Scientist: What surface does this nanobody cover on its target, the acylphosphatase of Secundilactobacillus paracollinoides?

The target is: MASQLISVVGRVQGVGFRWSTKRMADELNVTGWVKNERDGTVSVLAQADSETLATFVAGLKRSPSPYAVVDAVHVKPITAPVWHEFNITN

The starting binder is: QVQLVESGGGLVQAGGSLKVSCAASGRTGSLFDMAWFRQAPGKEREFVSGIRYFGKTYYADSVKGRFTISRDNTKNTVSLQMDSLKPEDTAVYYCAAASGFVPDLSPLGSYAYWGQGTQVTVSS

The two are predicted to dock like this:
């Protein structure tokens, strides 16, 4: 079980990205949250085993929303409280 | 954009086997889930099998245990191995690909990209 803070850069707000990310996370059994940032990026806290997190990050790079354009994905290992589901936060 | 080209269709006797393949070209790094559909004359296009970008597979009940879908992301191909073929499997088989994560692989509307189809004919 690991925690990663992920920053997604591109045309990623207002394009269904958070909802599509939640659907992908639920399918993979990733817990945490996704939110829009004021600077136009999307932030994700993701918790799962290391192999699952690699699969999830690969999905973010492919863009789970067909209407989004992902330019970059930045990943940082962190310590965070345990989450039991994956939530969209505002 | 993405282009999908099917190959491997043909005529086979009932009980036989056939493998169809689908090659993707273009902007393939954005492709997510891929699937095979089929359409018999006078019938609607129906879901056969699907595969997630991470390899999880799904099958229509009518083909479970007989068909095997596989995917090679490095070659950008998806294949369908069809064993124990029956005359009712006769159809045009279409490759389809989604441009994002789809919750359900079975609806036609989940897929943005379609191949031209390849004919599979199973004789008795």
């Amino acid at each position: 079980m690991a925690s990663q803070l992920i920053s997604v850069v591109g045309r990623v707000q207002g394009v269904g990205f958070r909802w599509s990310t939640k659907r992908m996370a639920d399918e993979l059994n990733v817990t945490g949250w996704v939110k829009n940032e004021r600077d136009g990026t999307v932030s994700v806290l993701a918790q799962a085993d290391s192999e699952t997190l690699a699969t999830f990050v690969a999905g973010l790079k492919r863009s789970p929303s067909p209407y989004a354009v992902v330019d970059a994905v930045h990943v940082k290992p962190i310590t965070a409280p345990v989450w039991h589901e994956f939530n969209i936060t505002n | 954009q993405v282009q999908l080209v099917e190959s491997g269709g043909g005529l086979v006797q009932a009980g036989g086997s056939l493998k169809v393949s689908c090659a993707a070209s273009g902007r393939t790094g954005s492709l997510f889930d891929m699937a095979w559909f089929r359409q018999a004359p006078g019938k609607e296009r129906e879901f056969v099998s699907g595969i997630r970008y991470f390899g999880k597979t799904y099958y229509a009940d009518s083909v479970k245990g007989r068909f095997t879908i596989s995917r090679d992301n490095t070659k950008n191909t998806v294949s369908l191995q069809m064993d124990s073929l029956k005359p009712e499997d006769t159809a045009v088989y279409y490759c389809a690909a989604a441009s994002g994560f789809v919750p359900d692989l079975s609806p036609l509307g989940s897929y943005a990209y379609w191949g031209q189809g390849t004919q599979v004919t199973v004789s008795s």

Colleague: It covers a helical patch and a neighboring loop. The target's nonpolar M24, L28 and P64 lie there among charged R23, E27 and R62. Numbering is sequential along each chain, with no antibody scheme. Every structure and binding verdict here is predicted rather than measured. Each step is compared with the template, the best design so far.

Scientist: Take F32I, in the binder's CDR1. F32 rests against target M24, G59, R62, S63 and P64.

Colleague: Predicted binding is greatly reduced. Isoleucine keeps only R62 and S63, probably because it cannot span the space the ring fills.

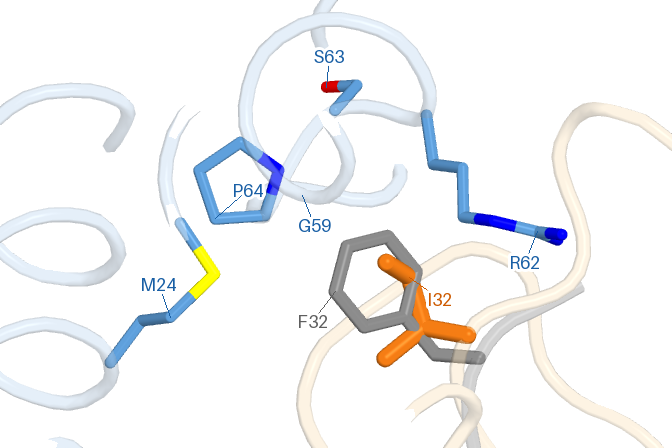
F32I beside target M24, G59 and P64, with the old side chain gray, the new one orange and target residues blue. Each close-up shows one of several predicted models, with close polar atoms joined by dashes; the text counts only contacts that most of the models share.

Scientist: What about F32R+F101Y? In CDR3, F101 touches target R23, M24, E27 and P64, and shares a backbone hydrogen bond with P64.

Colleague: The pair underperforms in silico. The binder shifts, R32 sits near the target's similarly charged R62, and Y101 retains only R23. Repulsion and lost packing may both contribute.

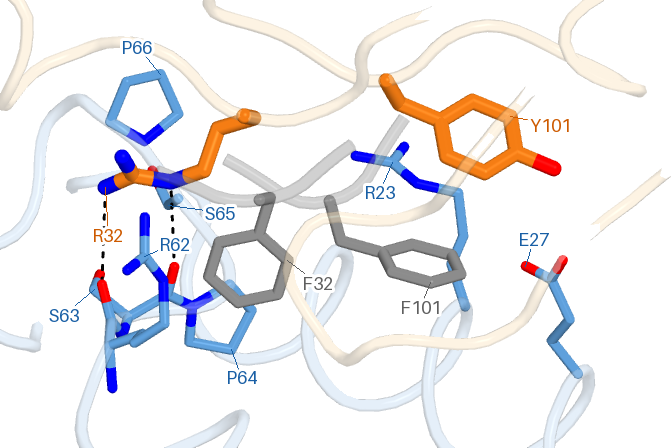
F32R+F101Y with target R23, E27, R62 and P64.

Scientist: And Y53F+F101M? Y53, in CDR2, contacts target M24, T55, G59 and R62, and hydrogen-bonds to the T55 backbone.

Colleague: The modelled interaction gets stronger, and both mutations enter the template. F53 settles against target A58, G59 and R62. M101 keeps the old ring's contacts and adds a hydrogen bond from its backbone to target R23. A flexible nonpolar chain may fit well there, but neither mutation can be credited alone.

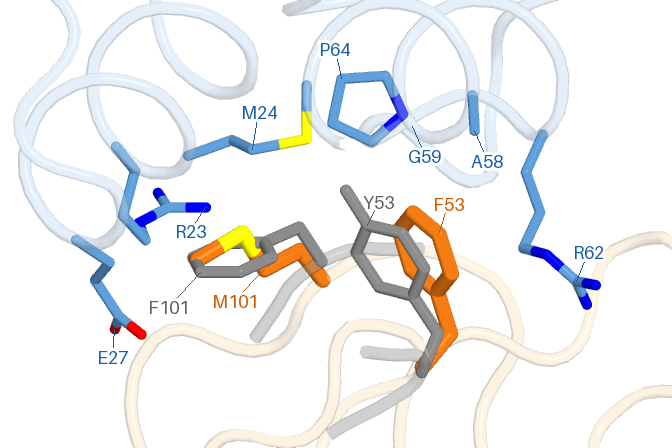
Y53F+F101M with target R23, M24, A58 and R62.

Scientist: What does S30R do in CDR1? The serine only grazes target R62.

Colleague: It improves predicted binding and is carried forward. R30 hydrogen-bonds to the target backbone at S65, P66 and A68. Arginine's reach and multiple donors probably suit that loop's exposed carbonyls.

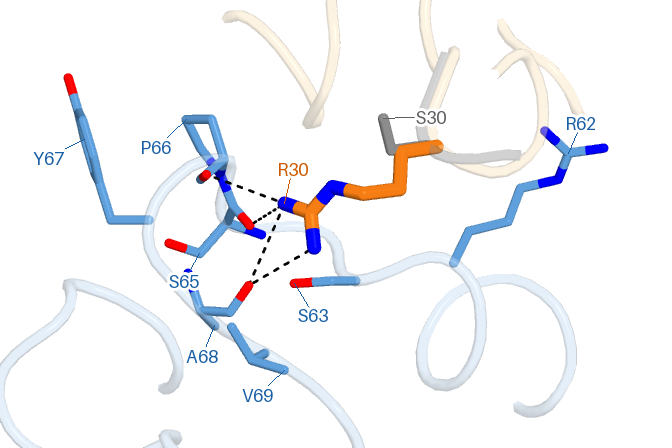
S30R with target S65, P66 and A68.

Scientist: Then G29S+R30S? The G29 backbone bonds to target R62, and R30 holds that loop.

Colleague: This underperforms heavily in silico. S29 keeps the R62 bond, but the loop bonds disappear, as does the bond from M101 to target R23. Undoing the arginine probably explains part of the drop.

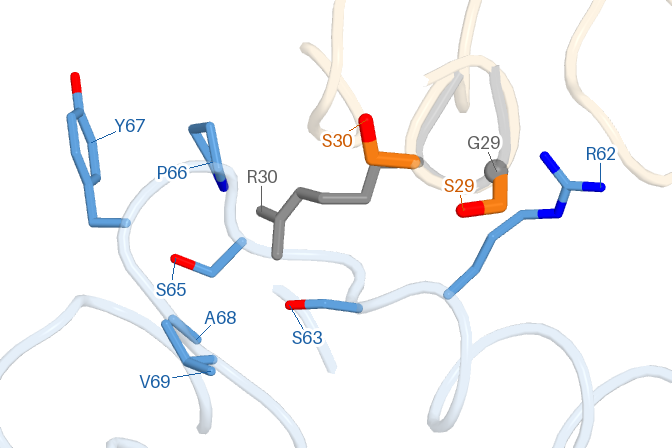
G29S+R30S with target R62, S65, P66 and A68.

Scientist: How about T28L, also in CDR1? T28 makes only glancing contact with target R62.

Colleague: The modelled interaction gets weaker. Leucine finds no lasting partner. Binder F32 trades target M24 and G59 for S65 and P66, and R30 loses its bond to S65, so the cost may be indirect.

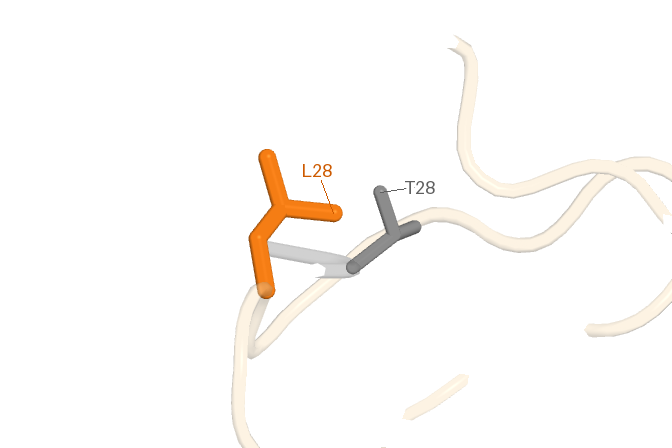
T28L, with no target residue near enough to draw.

Scientist: And M101D? The methionine lies against target R23, M24, E27 and P64.

Colleague: Predicted binding falls sharply. Aspartate replaces those contacts and the backbone bonds with a hydrogen bond to target S20. A short, charged side chain seems poorly suited to covering M24 and P64.

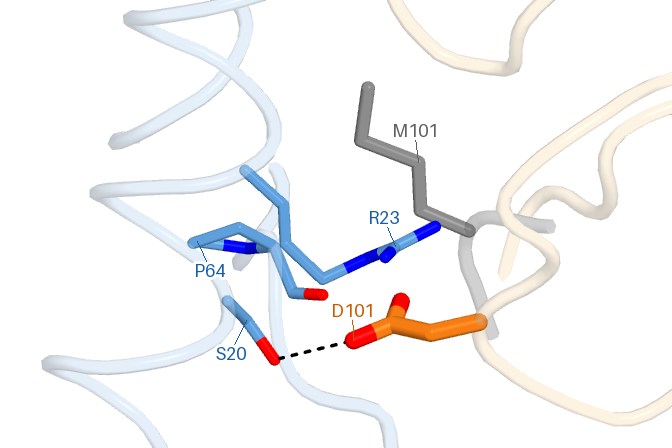
M101D with target S20, R23 and P64, the old binder overlaid on the new pose.

Scientist: In CDR2, R52 leans on target E27 and forms a salt bridge with it. What happens with R52Y?

Colleague: The modelled interaction gets much weaker. Tyrosine has no stable target contact, and binder F32 and F54 lose target M24 and T55, respectively. The charge pair probably helps position the binder.

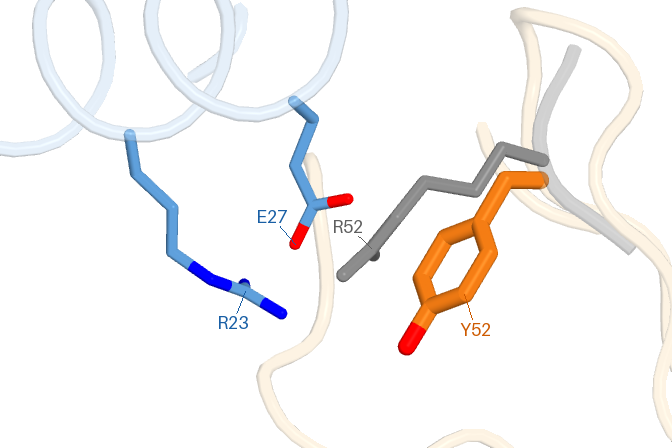
R52Y with target R23 and E27.

Scientist: What of F32E, replacing the ring between target M24 and the loop?

Colleague: It underperforms by a wide margin in silico. No reliable pose emerges, so there are no contacts to interpret, though burying a charge there would plausibly be costly.

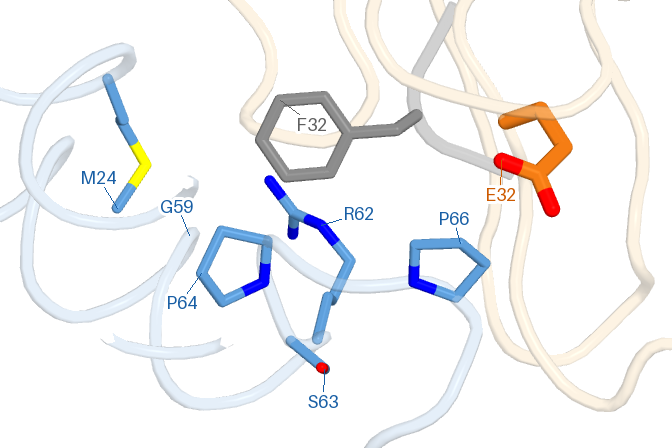
F32E with target M24, G59, R62 and P64.

Scientist: And F32Y+R52Y, changing both that ring and the arginine paired with target E27?

Colleague: Predicted binding is much reduced. Y32 bonds to the target's S63 backbone and touches P66, giving up the original packing. Y52 touches and hydrogen-bonds to target E27. These bonds apparently cannot replace the packing and salt bridge, though each mutation's share is unclear.

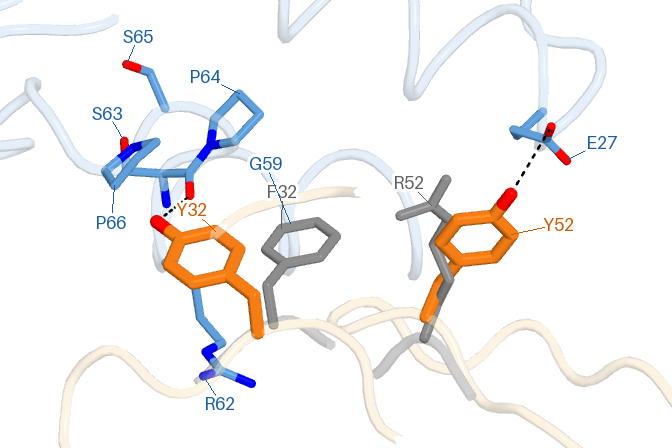
F32Y+R52Y with target E27, S63 and P66.

Scientist: What about M101K? The methionine's target neighbors include both R23 and E27.

Colleague: The modelled interaction becomes far weaker, and the binder has no dependable placement. Since aspartate also fares poorly, this position seems to prefer an uncharged side chain despite its charged surroundings.

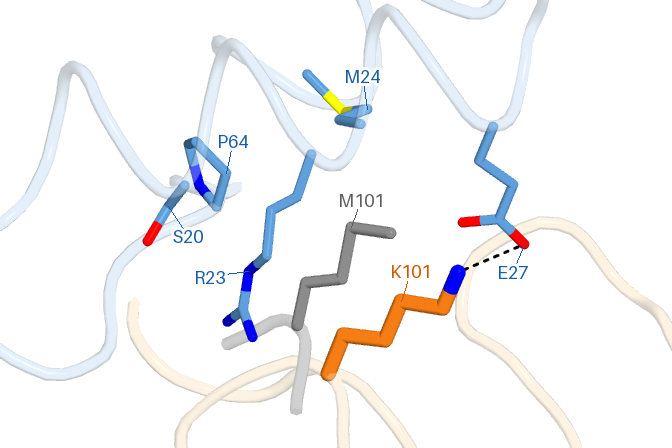
M101K with target R23, M24, E27 and P64.

Scientist: And G29E, where the glycine backbone bonds to target R62?

Colleague: Predicted binding is essentially unchanged, and the template keeps glycine. Glutamate only brushes R62 and forms no salt bridge. That backbone bond appears dispensable.

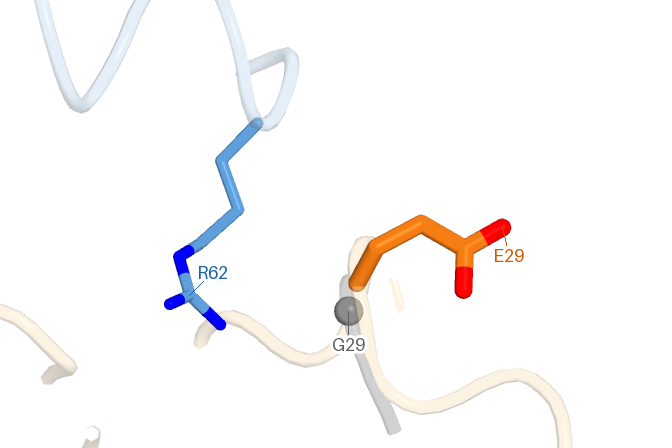
G29E with target R62.

Scientist: What does F32Y do alone? The phenylalanine contacts target M24, G59 and R62 through P64.

Colleague: It underperforms the template in silico. Tyrosine keeps most of that packing and bonds to the G59 backbone, but loses M24. Every replacement with an interpretable pose loses M24, which suggests the site fits a plain phenyl ring best.

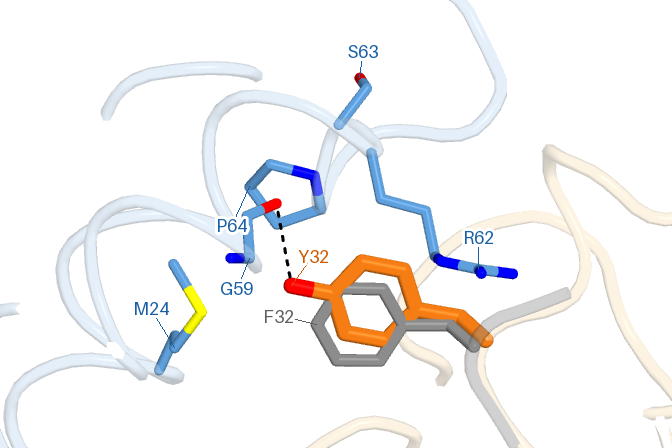
F32Y with target M24, G59, R62 and P64.

Scientist: Consider F54Y+G100E. F54 in CDR2 sits on target L28 and T55, while G100 in CDR3 skims target S63 through P66.

Colleague: Predicted binding drops steeply. Y54 adds target M24 and a hydrogen bond to E27, while E100 hardly reaches P66. Binder R30 loses its bonds to target S65 and A68, and L31 its bond to R62. Loosening CDR1 may be the cost, but this step cannot say which mutation causes it.

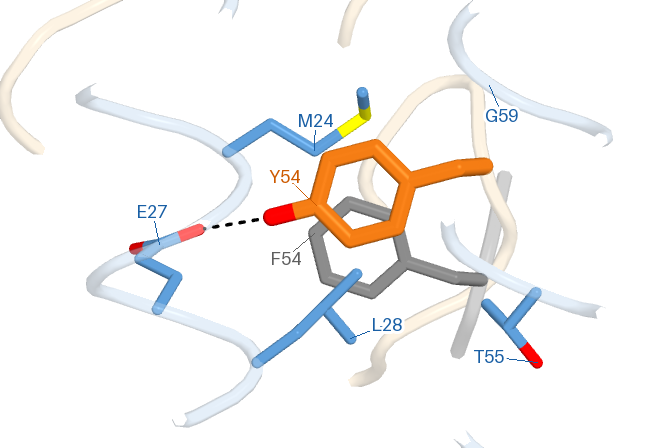
F54Y with target M24, E27, L28 and T55.

Scientist: How does P103V fare? This CDR3 proline rests on target R23.

Colleague: It outperforms in silico and becomes the template. Valine itself scarcely meets R23, but the backbone of binder V102 now hydrogen-bonds to it. Removing the rigid proline may let CDR3 adjust, apparently outweighing the new proximity of binder R52 to that same positive residue.

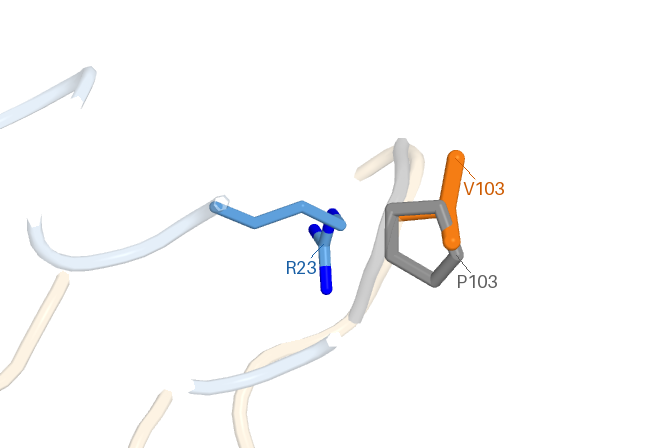
P103V with target R23.

Scientist: And G29S by itself? In this template, G29 only lightly touches target R62.

Colleague: The modelled interaction weakens. The S29 backbone bonds to R62, but binder K56 loses its salt bridge to target E27. That distant loss may matter, since glutamate's earlier tolerance argues against a strict need for glycine.

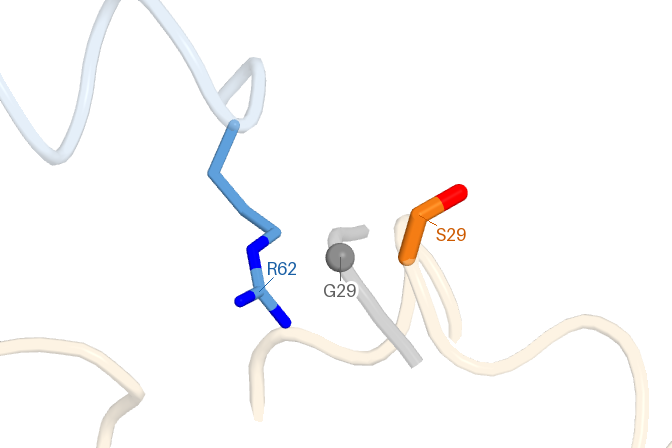
G29S with target R62.

Scientist: What about S99T in CDR3? The serine has only marginal contact with target P66.

Colleague: Predicted binding is improved, and the mutation joins the template. Threonine's contact with P66 is just as faint, so the contacts don't explain the gain.

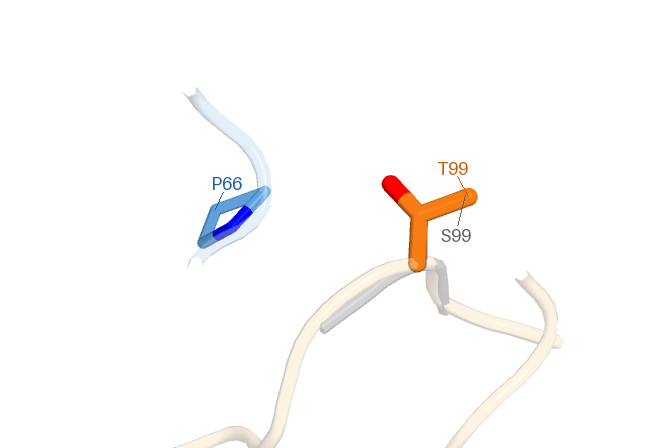
S99T with target P66.

Scientist: And F54L, replacing the ring on target L28 and T55?

Colleague: It strongly underperforms in silico. Leucine keeps L28 but trades T55 for M24 and E27, and binder K56 loses its salt bridge to E27. The ring's shape may help hold CDR2 in place.

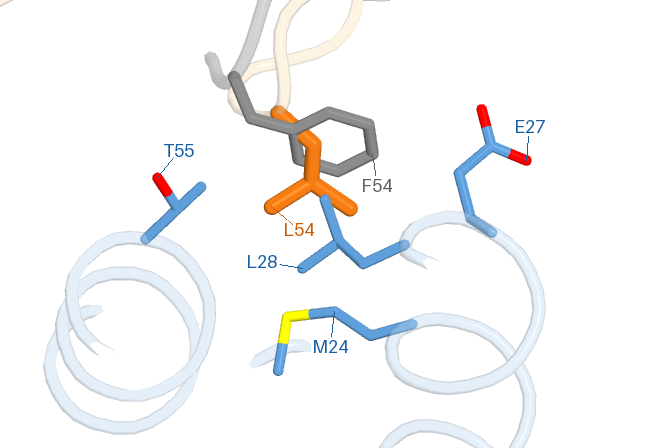
F54L with target M24, E27, L28 and T55.

Scientist: Which design comes out best overall?

Colleague: The one carrying S30R+Y53F+S99T+F101M+P103V. Its predicted binding is greatly improved over the start, and its interface is modelled with confidence.

Its sequence is: QVQLVESGGGLVQAGGSLKVSCAASGRTGRLFDMAWFRQAPGKEREFVSGIRFFGKTYYADSVKGRFTISRDNTKNTVSLQMDSLKPEDTAVYYCAAATGMVVDLSPLGSYAYWGQGTQVTVSS

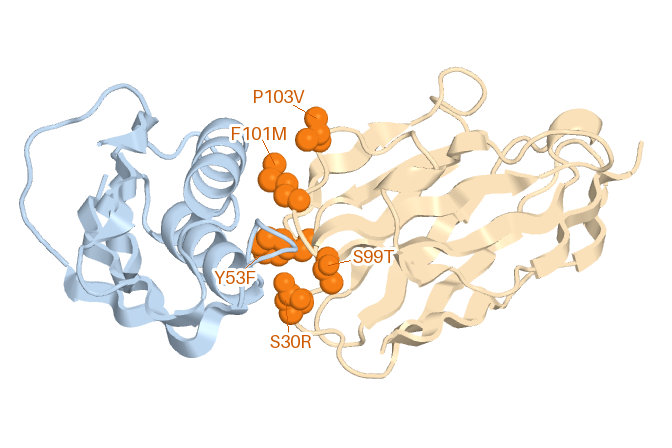
The whole final complex, with the target pale blue, the binder pale orange and side chains that differ from the start as orange spheres.

Scientist: So what does this target want from a binder?

Colleague: The predictions favor a nonpolar center with polar anchors around it. In the center, binder F32 and M101 cover target M24 and P64, F53 lies on A58, G59 and R62, and F54 covers L28 and T55. Around them, binder R30 donates hydrogen bonds to the target's loop backbone, while R52 and K56 pair with target E27, helped by a hydrogen bond from Y58. The binder's backbone also holds the target's arginines: L31 bonds to R62, and M101 and V102 to R23. Valine at 103 and threonine at 99 are favored despite little direct contact.

The predictions disfavor charge at binder positions 32 and 101, aliphatic replacements for the rings at 32 and 54, tyrosine at 32 or 52, leucine at 28 and serine at 29. A new hydrogen bond seldom pays off in these models when established packing or a salt bridge is lost with it.